User: The target is the DUF7352 domain-containing protein from Paenibacillus.

Target sequence: MSVIYKYPVYPSLTTQTIEVPSSSKIISAVVQNGDIVVYALVPGEEASPNWNVIKRIVVVGTGWQFHADDKTRFISTVQSGSLVWHVFELTD

Starting antibody Fv, each chain numbered sequentially: VH: EVQLQESGPSLVKPSQTLSLTCSVTGDPFVRSRPSWIRKFPGNKLEYMGYIGSRGDLDYHPSLKSRISITRDTSKNQHYLQLSSVTTEDTATYYCANYLFAYWGEGTLVTVSA VL: DIVLTQSPATLSVTPGDSVSLSCRASQSVVLALHWYQQKSHESPRLLIKYALMLQSGIPSRFSGSGSGTDFTLSINSVETEDFGMYFCQQSLLNPPTFGGGTKLEIK

In silico complex, binder last:
Amino acid sequence: MSVIYKYPVYPSLTTQTIEVPSSSKIISAVVQNGDIVVYALVPGEEASPNWNVIKRIVVVGTGWQFHADDKTRFISTVQSGSLVWHVFELTD
Amino acid sequence: EVQLQESGPSLVKPSQTLSLTCSVTGDPFVRSRPSWIRKFPGNKLEYMGYIGSRGDLDYHPSLKSRISITRDTSKNQHYLQLSSVTTEDTATYYCANYLFAYWGEGTLVTVSA
Amino acid sequence: DIVLTQSPATLSVTPGDSVSLSCRASQSVVLALHWYQQKSHESPRLLIKYALMLQSGIPSRFSGSGSGTDFTLSINSVETEDFGMYFCQQSLLNPPTFGGGTKLEIK
């Protein structure tokens, strides 16, 4: 049985890390109560070892310059008030 | 009802290691981005770092040779260790999280012989 | 490091006055500039994030403006509970940095 966990992230040119259970996948991002959150699909207890891994996230605004390559995976574009943010996972 | 509370000694001697604990209750947002910030006499705030996978990328560059931030998720705690302290490390230490929206009450640590 | 310079260092006002506090960055932080309030014997409280977004639970008399290098926190009709220190903070680049603060005090 799988579960969904949420992890807050914020706009910055810096790479952010979140610690998620092994075999988790980042599936979406939304604005919730004025905060940007990413959601992770976590496998059931028999499919997930009892240890965590690091996912790397960057969140940028429209018009910001940042480095992107073939390991920069788009998650979602979200709007918070008049501001628009773009959420990416940096894969290995 | 997110609450963060710092604990640890208020007096540390020069050359020793400053060790603080942040105890967290409430929303998972508090646990996903544990950070430490300090306020020097004279109201100067300094970001110290947060726990991450690569340590050195997550710490203030001027501190990375003597700082360690760790956590125990089963206890909802995270820890600061700052080695080789001097009187210049006297400050009020805060734990904080997520865009620094939630701060602990702060604890004054004095470094004095 | 990105240096944030706040002015004035101290601002003396009477309750009911409207005021503006300035924060200037040594290089563009685009919109990644945040404002905090810290009253005596309290921890900092986030007021405004990303230059203009009022944090939940913060009174609407607080507002923020600016982008790039010049930012302003405005308080319309200061109340007695507003006296204290105000700090700006940038989160665009590591390390995150804070301004030196503006003290808002009763005249």

Reply: All structures and binding outcomes here are predictions from modeled complexes, not measurements.

User: With H: and L: marking the antibody's heavy and light chains, and target residues unprefixed, what do H:F29T and L:L92I do?

Reply: They give a predicted gain and become the baseline. H:Phe29 rests against Pro8 and Val37, whereas H:Thr29 forms a backbone hydrogen bond with Lys6. Nearby, H:Asp27 gains a salt bridge to Lys6 and H:Val30 meets Lys6 and Pro8, though H:Arg33 leaves Tyr10. L:Ile92 keeps leucine's contacts, so the heavy-chain loop may explain the gain, but neither mutation is tested alone.

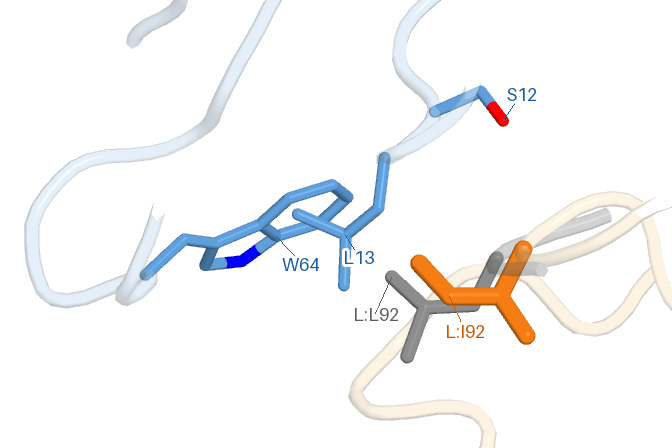
L:L92I beside Ser12, Leu13 and Trp64, with the old side chain gray, the new one orange and target residues blue. Dashes in these pictures mark polar contacts in a single prediction; the text goes by what most predictions agree on, which may be fewer bonds.

User: What about H:R31W with L:L31W?

Reply: A large loss is predicted. H:Arg31 hydrogen-bonds to Tyr5 and the Lys6 backbone and lies against Tyr7, while L:Leu31 grazes Trp64 and Leu83. The variant cannot be placed reliably, so crowding by the tryptophans is only a guess.

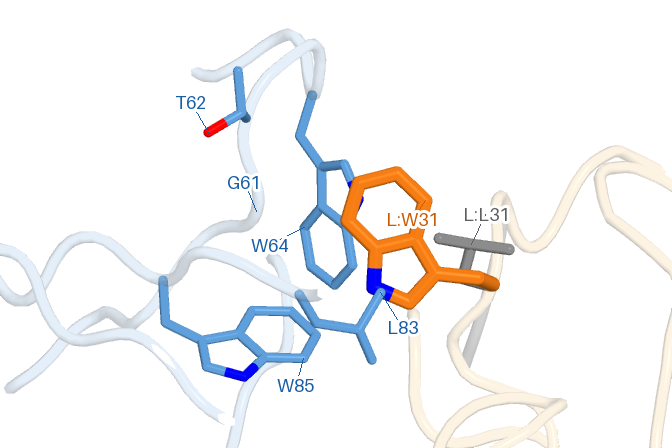
L:L31W near Trp64, Leu83 and Trp85.

User: And H:P28Y, H:T29D and H:Y98N?

Reply: They are predicted to impair binding. H:Asn98 hardly reaches Pro8 and Asp35, which the larger tyrosine covers, and H:Tyr28 finds no lasting partner. Lys6 loses its backbone bond and its salt bridge with H:Thr29 and H:Asp27, respectively.

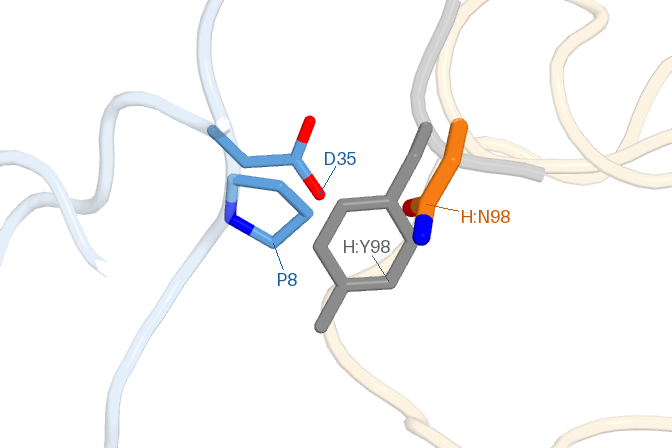
H:Y98N with Pro8 and Asp35.

User: How do H:R31V and L:I92H fare?

Reply: This variant is expected to be a much weaker binder. Valine cannot supply arginine's hydrogen bond to Tyr5, and histidine may suit Leu13 and Trp64 less than isoleucine does. Without a dependable pose, both explanations are tentative.

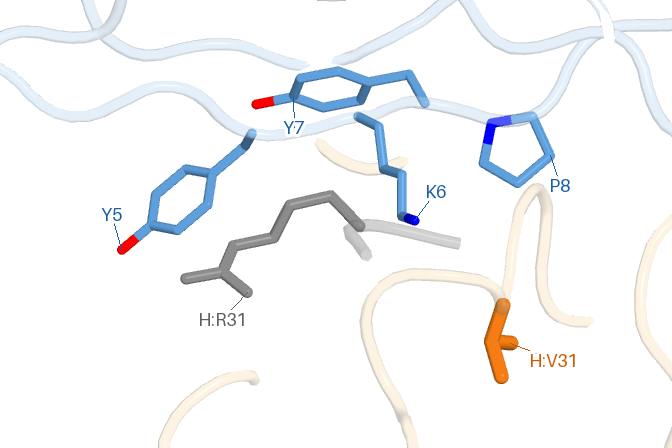
H:R31V overlaid on the earlier pose, beside Tyr5, Lys6, Tyr7 and Pro8.

User: What follows from H:P28N, H:S53G and L:I92L?

Reply: A predicted loss. H:Gly53 trades serine's contact with Ile54 for a backbone bond to Thr17, and L:Leu92 keeps the same partners. The salt bridge and backbone bonds to Lys6 disappear, perhaps because removing the rigid proline loosens that loop.

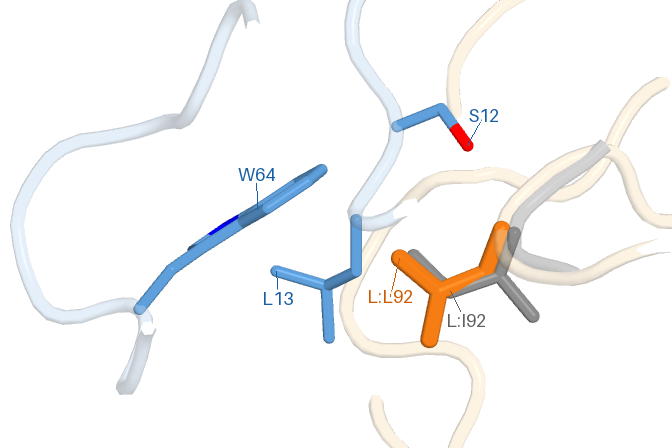
L:I92L with Ser12, Leu13 and Trp64.

User: Suppose the step is H:D27Q, H:R31Y and L:Y50I?

Reply: It is predicted to be very harmful. It removes the charge pairing with Lys6, the arginine bonding to Tyr5 and the ring against Pro11 and Trp85. No reliable pose shows which matters most.

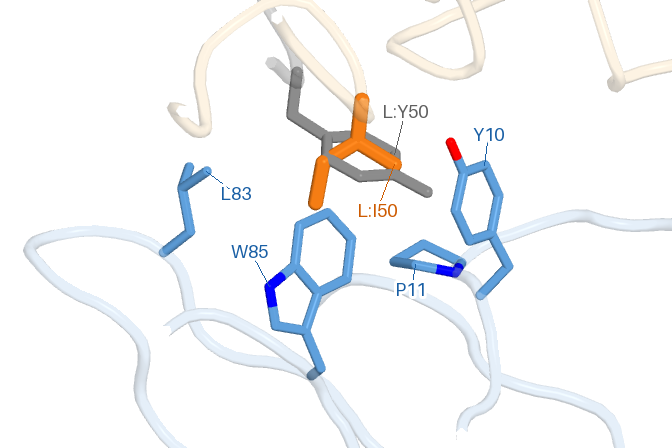
L:Y50I among Tyr10, Pro11, Leu83 and Trp85.

User: What about H:T29V, H:S32N and H:Y98G?

Reply: A weaker binder is expected. Glycine has no side chain to replace tyrosine against Pro8 and Asp35, H:Asn32 only brushes Pro8, and H:Val29 loses the bond to Lys6. H:Asp27 and H:Val30 also let go of Lys6.

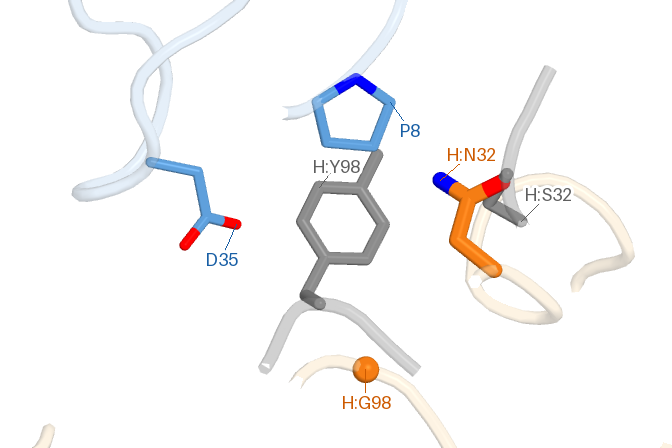
H:Y98G and H:S32N near Pro8 and Asp35.

User: And H:R33N with L:S91Q?

Reply: The pair is predicted to be harmful. L:Gln91 keeps the backbone bond to Ser12 and adds contact with Tyr10, but the shorter H:Asn33 loses arginine's hydrogen bonds to Thr17, which may outweigh that addition.

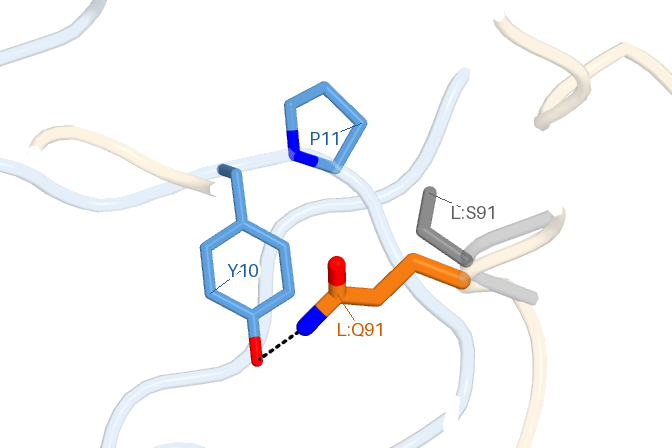
L:S91Q beside Tyr10 and Pro11.

User: How about L:V30W and L:Y50R?

Reply: They are predicted to impair binding severely. L:Val30 touches Trp64, while L:Tyr50 lies against Pro11 and Trp85. A charge may sit poorly on those rings, but the variant's placement is too uncertain to tell.

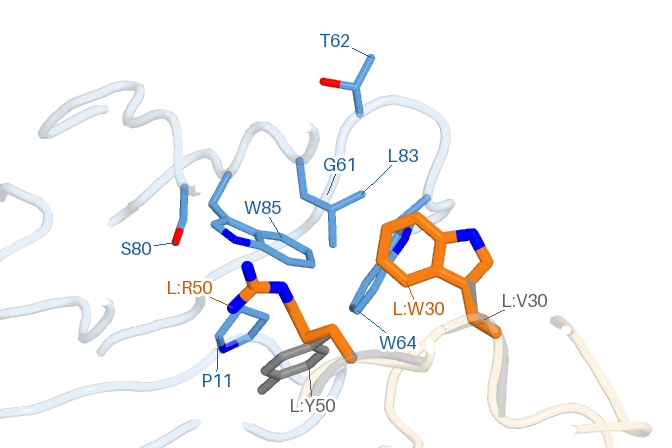
L:V30W and L:Y50R overlaid on the earlier pose, near Pro11, Trp64 and Trp85.

User: What do H:L99N and L:V30Y do?

Reply: They are predicted to improve binding, and both join the baseline. Where valine meets only Trp64, L:Tyr30 also reaches Leu13 and hydrogen-bonds to the Gln65 backbone. That plausibly outweighs the loss of H:Leu99's contact with Tyr10 and the heavy chain's backbone bonds to Lys6.

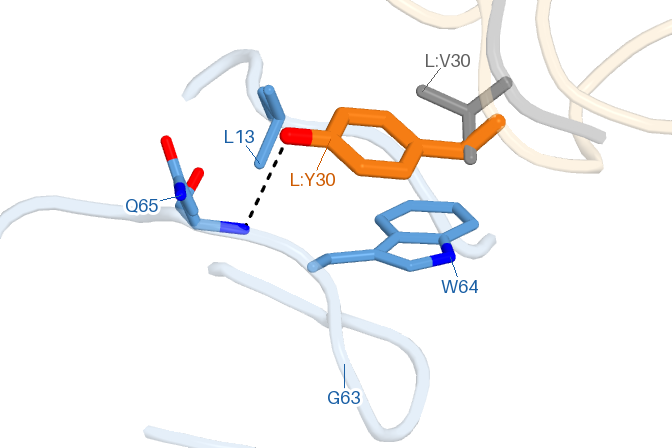
L:V30Y with Leu13, Trp64 and Gln65.

User: And H:Y98R with L:Y30W?

Reply: This step is a predicted loss. L:Trp30 spreads over Gly63, Trp64 and Gln65 but lacks tyrosine's hydrogen bond. H:Arg98 keeps Tyr10 and exchanges Pro8 for Gln16 and Thr17. Either trade could be responsible.

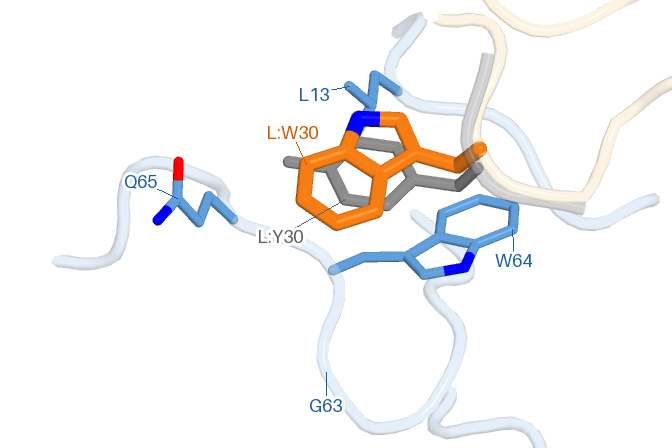
L:Y30W with Leu13, Gly63, Trp64 and Gln65.

User: What about L:Y30F, L:L31G and L:L93I?

Reply: The result is expected to be a weaker binder. Phenylalanine retains the ring contacts but loses the Gln65 bond, suggesting that the hydroxyl matters. L:Gly31 and L:Ile93 remain peripheral, though glycine could also loosen the loop.

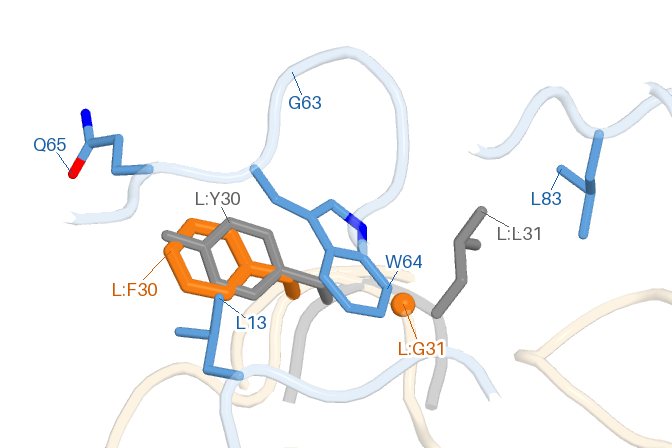
L:Y30F and L:L31G near Leu13, Trp64, Gln65 and Leu83.

User: How do L:Y30N and L:A32V fare?

Reply: They bring a large predicted loss. Both new residues touch Trp64, but the short asparagine misses Leu13 and the Gln65 bond. L:Tyr50 also loses its bond to Pro11, and new heavy-chain hydrogen bonds apparently fail to compensate.

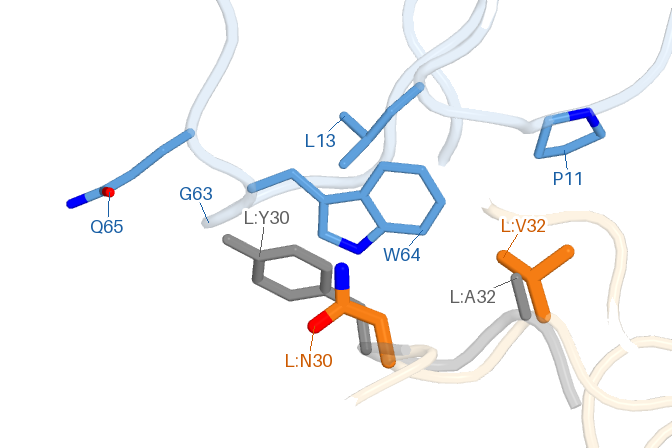
L:Y30N and L:A32V near Pro11, Leu13, Trp64 and Gln65.

User: And H:R33I, H:Y50H and L:Y50N?

Reply: Together they are predicted to be harmless but no better, so the baseline stays. L:Asn50 still contacts Pro11 and Trp85, without tyrosine's hydrogen bond. H:Ile33 drops the bonds to Pro8 and Thr17, and H:His50 loses a marginal contact. Renewed heavy-chain contacts with Tyr5 and Lys6 may offset this.

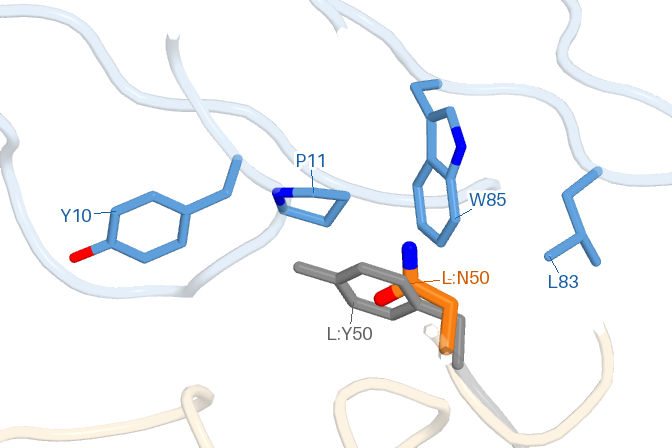
L:Y50N among Tyr10, Pro11, Leu83 and Trp85.

User: What happens with L:Y50G and L:L52S?

Reply: A much weaker binder is expected. The small replacements give up the Pro11 hydrogen bond and close contact with Pro11, Trp85 and Leu83, probably uncovering this hydrophobic patch. Contacts with Tyr5 and Lys6 return here too, without rescuing it.

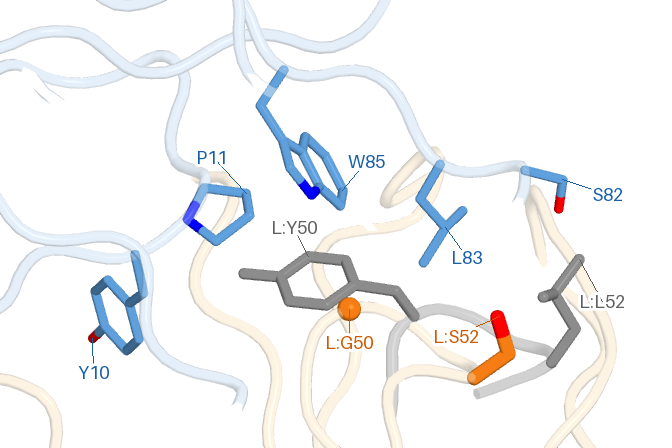
L:Y50G and L:L52S near Pro11, Leu83 and Trp85.

User: How about L:L52Y with L:I92R?

Reply: That pair is predicted to be very harmful. L:Leu52 meets Leu83, and L:Ile92 meets Leu13 and Trp64. Extra bulk or charge may disrupt these nonpolar contacts, although there is no trustworthy pose to confirm it.

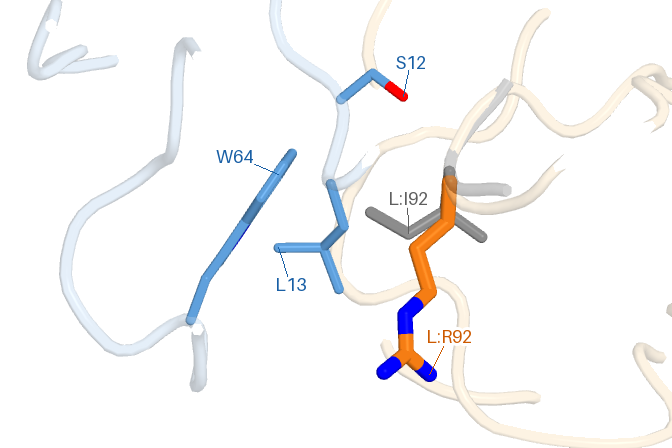
L:I92R overlaid on the earlier pose, beside Ser12, Leu13 and Trp64.

User: What about H:T29I, H:R54S and L:L31V?

Reply: They are predicted to be helpful and enter the baseline. Neither heavy-chain position holds the target before or after, and L:Val31 merely skims Trp64, Leu83 and now Trp85. H:Arg31 gains contact with Pro8, but the contacts do not clearly explain the gain.

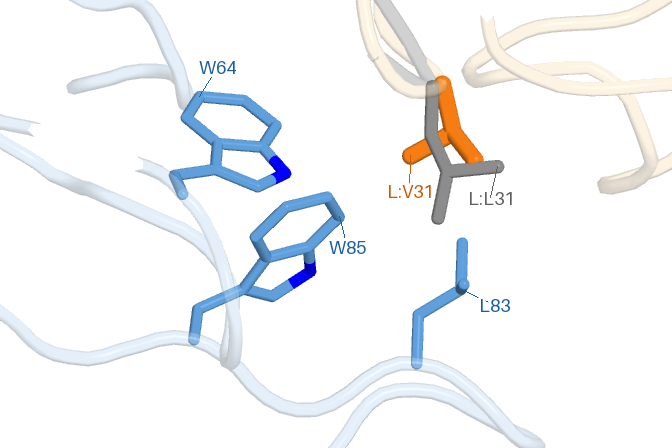
L:L31V near Trp64, Leu83 and Trp85.

User: And H:N99Y with L:Y30V?

Reply: The predicted loss is large. H:Tyr99 reaches Tyr10, but L:Val30, while still touching Trp64, cannot make tyrosine's bond to Gln65. Contacts from H:Arg31 to Pro8 and H:Tyr98 to Val9 also vanish, so both mutations may contribute.

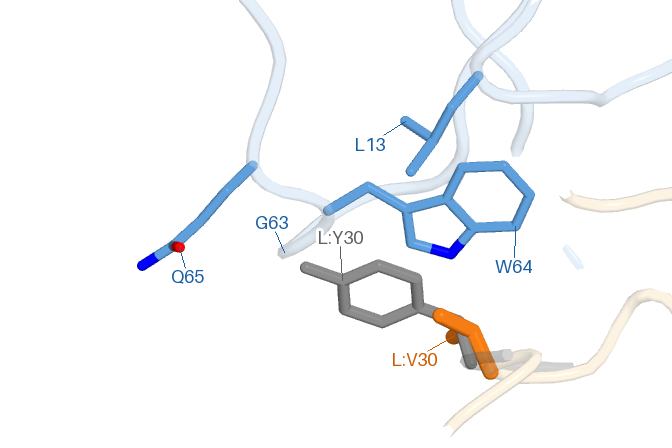
L:Y30V with Leu13, Trp64 and Gln65.

User: Which design is best overall?

Reply: It carries H:F29I, H:R54S, H:L99N, L:V30Y, L:L31V and L:L92I. Its interface is modeled with confidence, and it is expected to be a much stronger binder than the start.

Its sequence: VH: EVQLQESGPSLVKPSQTLSLTCSVTGDPIVRSRPSWIRKFPGNKLEYMGYIGSSGDLDYHPSLKSRISITRDTSKNQHYLQLSSVTTEDTATYYCANYNFAYWGEGTLVTVSA VL: DIVLTQSPATLSVTPGDSVSLSCRASQSVYVALHWYQQKSHESPRLLIKYALMLQSGIPSRFSGSGSGTDFTLSINSVETEDFGMYFCQQSILNPPTFGGGTKLEIK

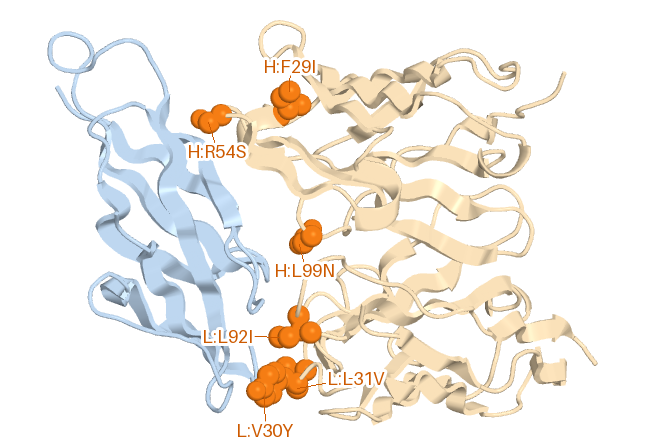
The whole final complex, with the target pale blue, the binder pale orange and side chains that differ from the start as orange spheres.

User: What does this target want from a binder?

Reply: The predictions favor tyrosine at L:30, with a ring for Trp64 and a hydroxyl for the Gln65 backbone. They also favor nonpolar coverage of Leu13 and Trp64 by L:Ile92, and of Leu83 by L:Leu52 and L:Met53. L:50 appears to need a side chain reaching Pro11 and Trp85: tyrosine serves, and asparagine is tolerated in one combination.

On the heavy chain, they favor H:Tyr98 along Pro8 to Tyr10 and H:Arg31 against Tyr7 and Pro8. Backbone bonds from L:Ser91 and L:Ile92 hold the Ser12–Leu13 loop. Salt bridges join L:Lys49 to Asp35 and H:Arg71 to Glu19, though no step tests them.

The predictions disfavor replacing L:Tyr30, H:Tyr98 or H:Arg31, shrinking L:50 and L:52 together, and putting arginine at L:50 or L:92. Because every step combines mutations, these preferences for single positions remain inferences.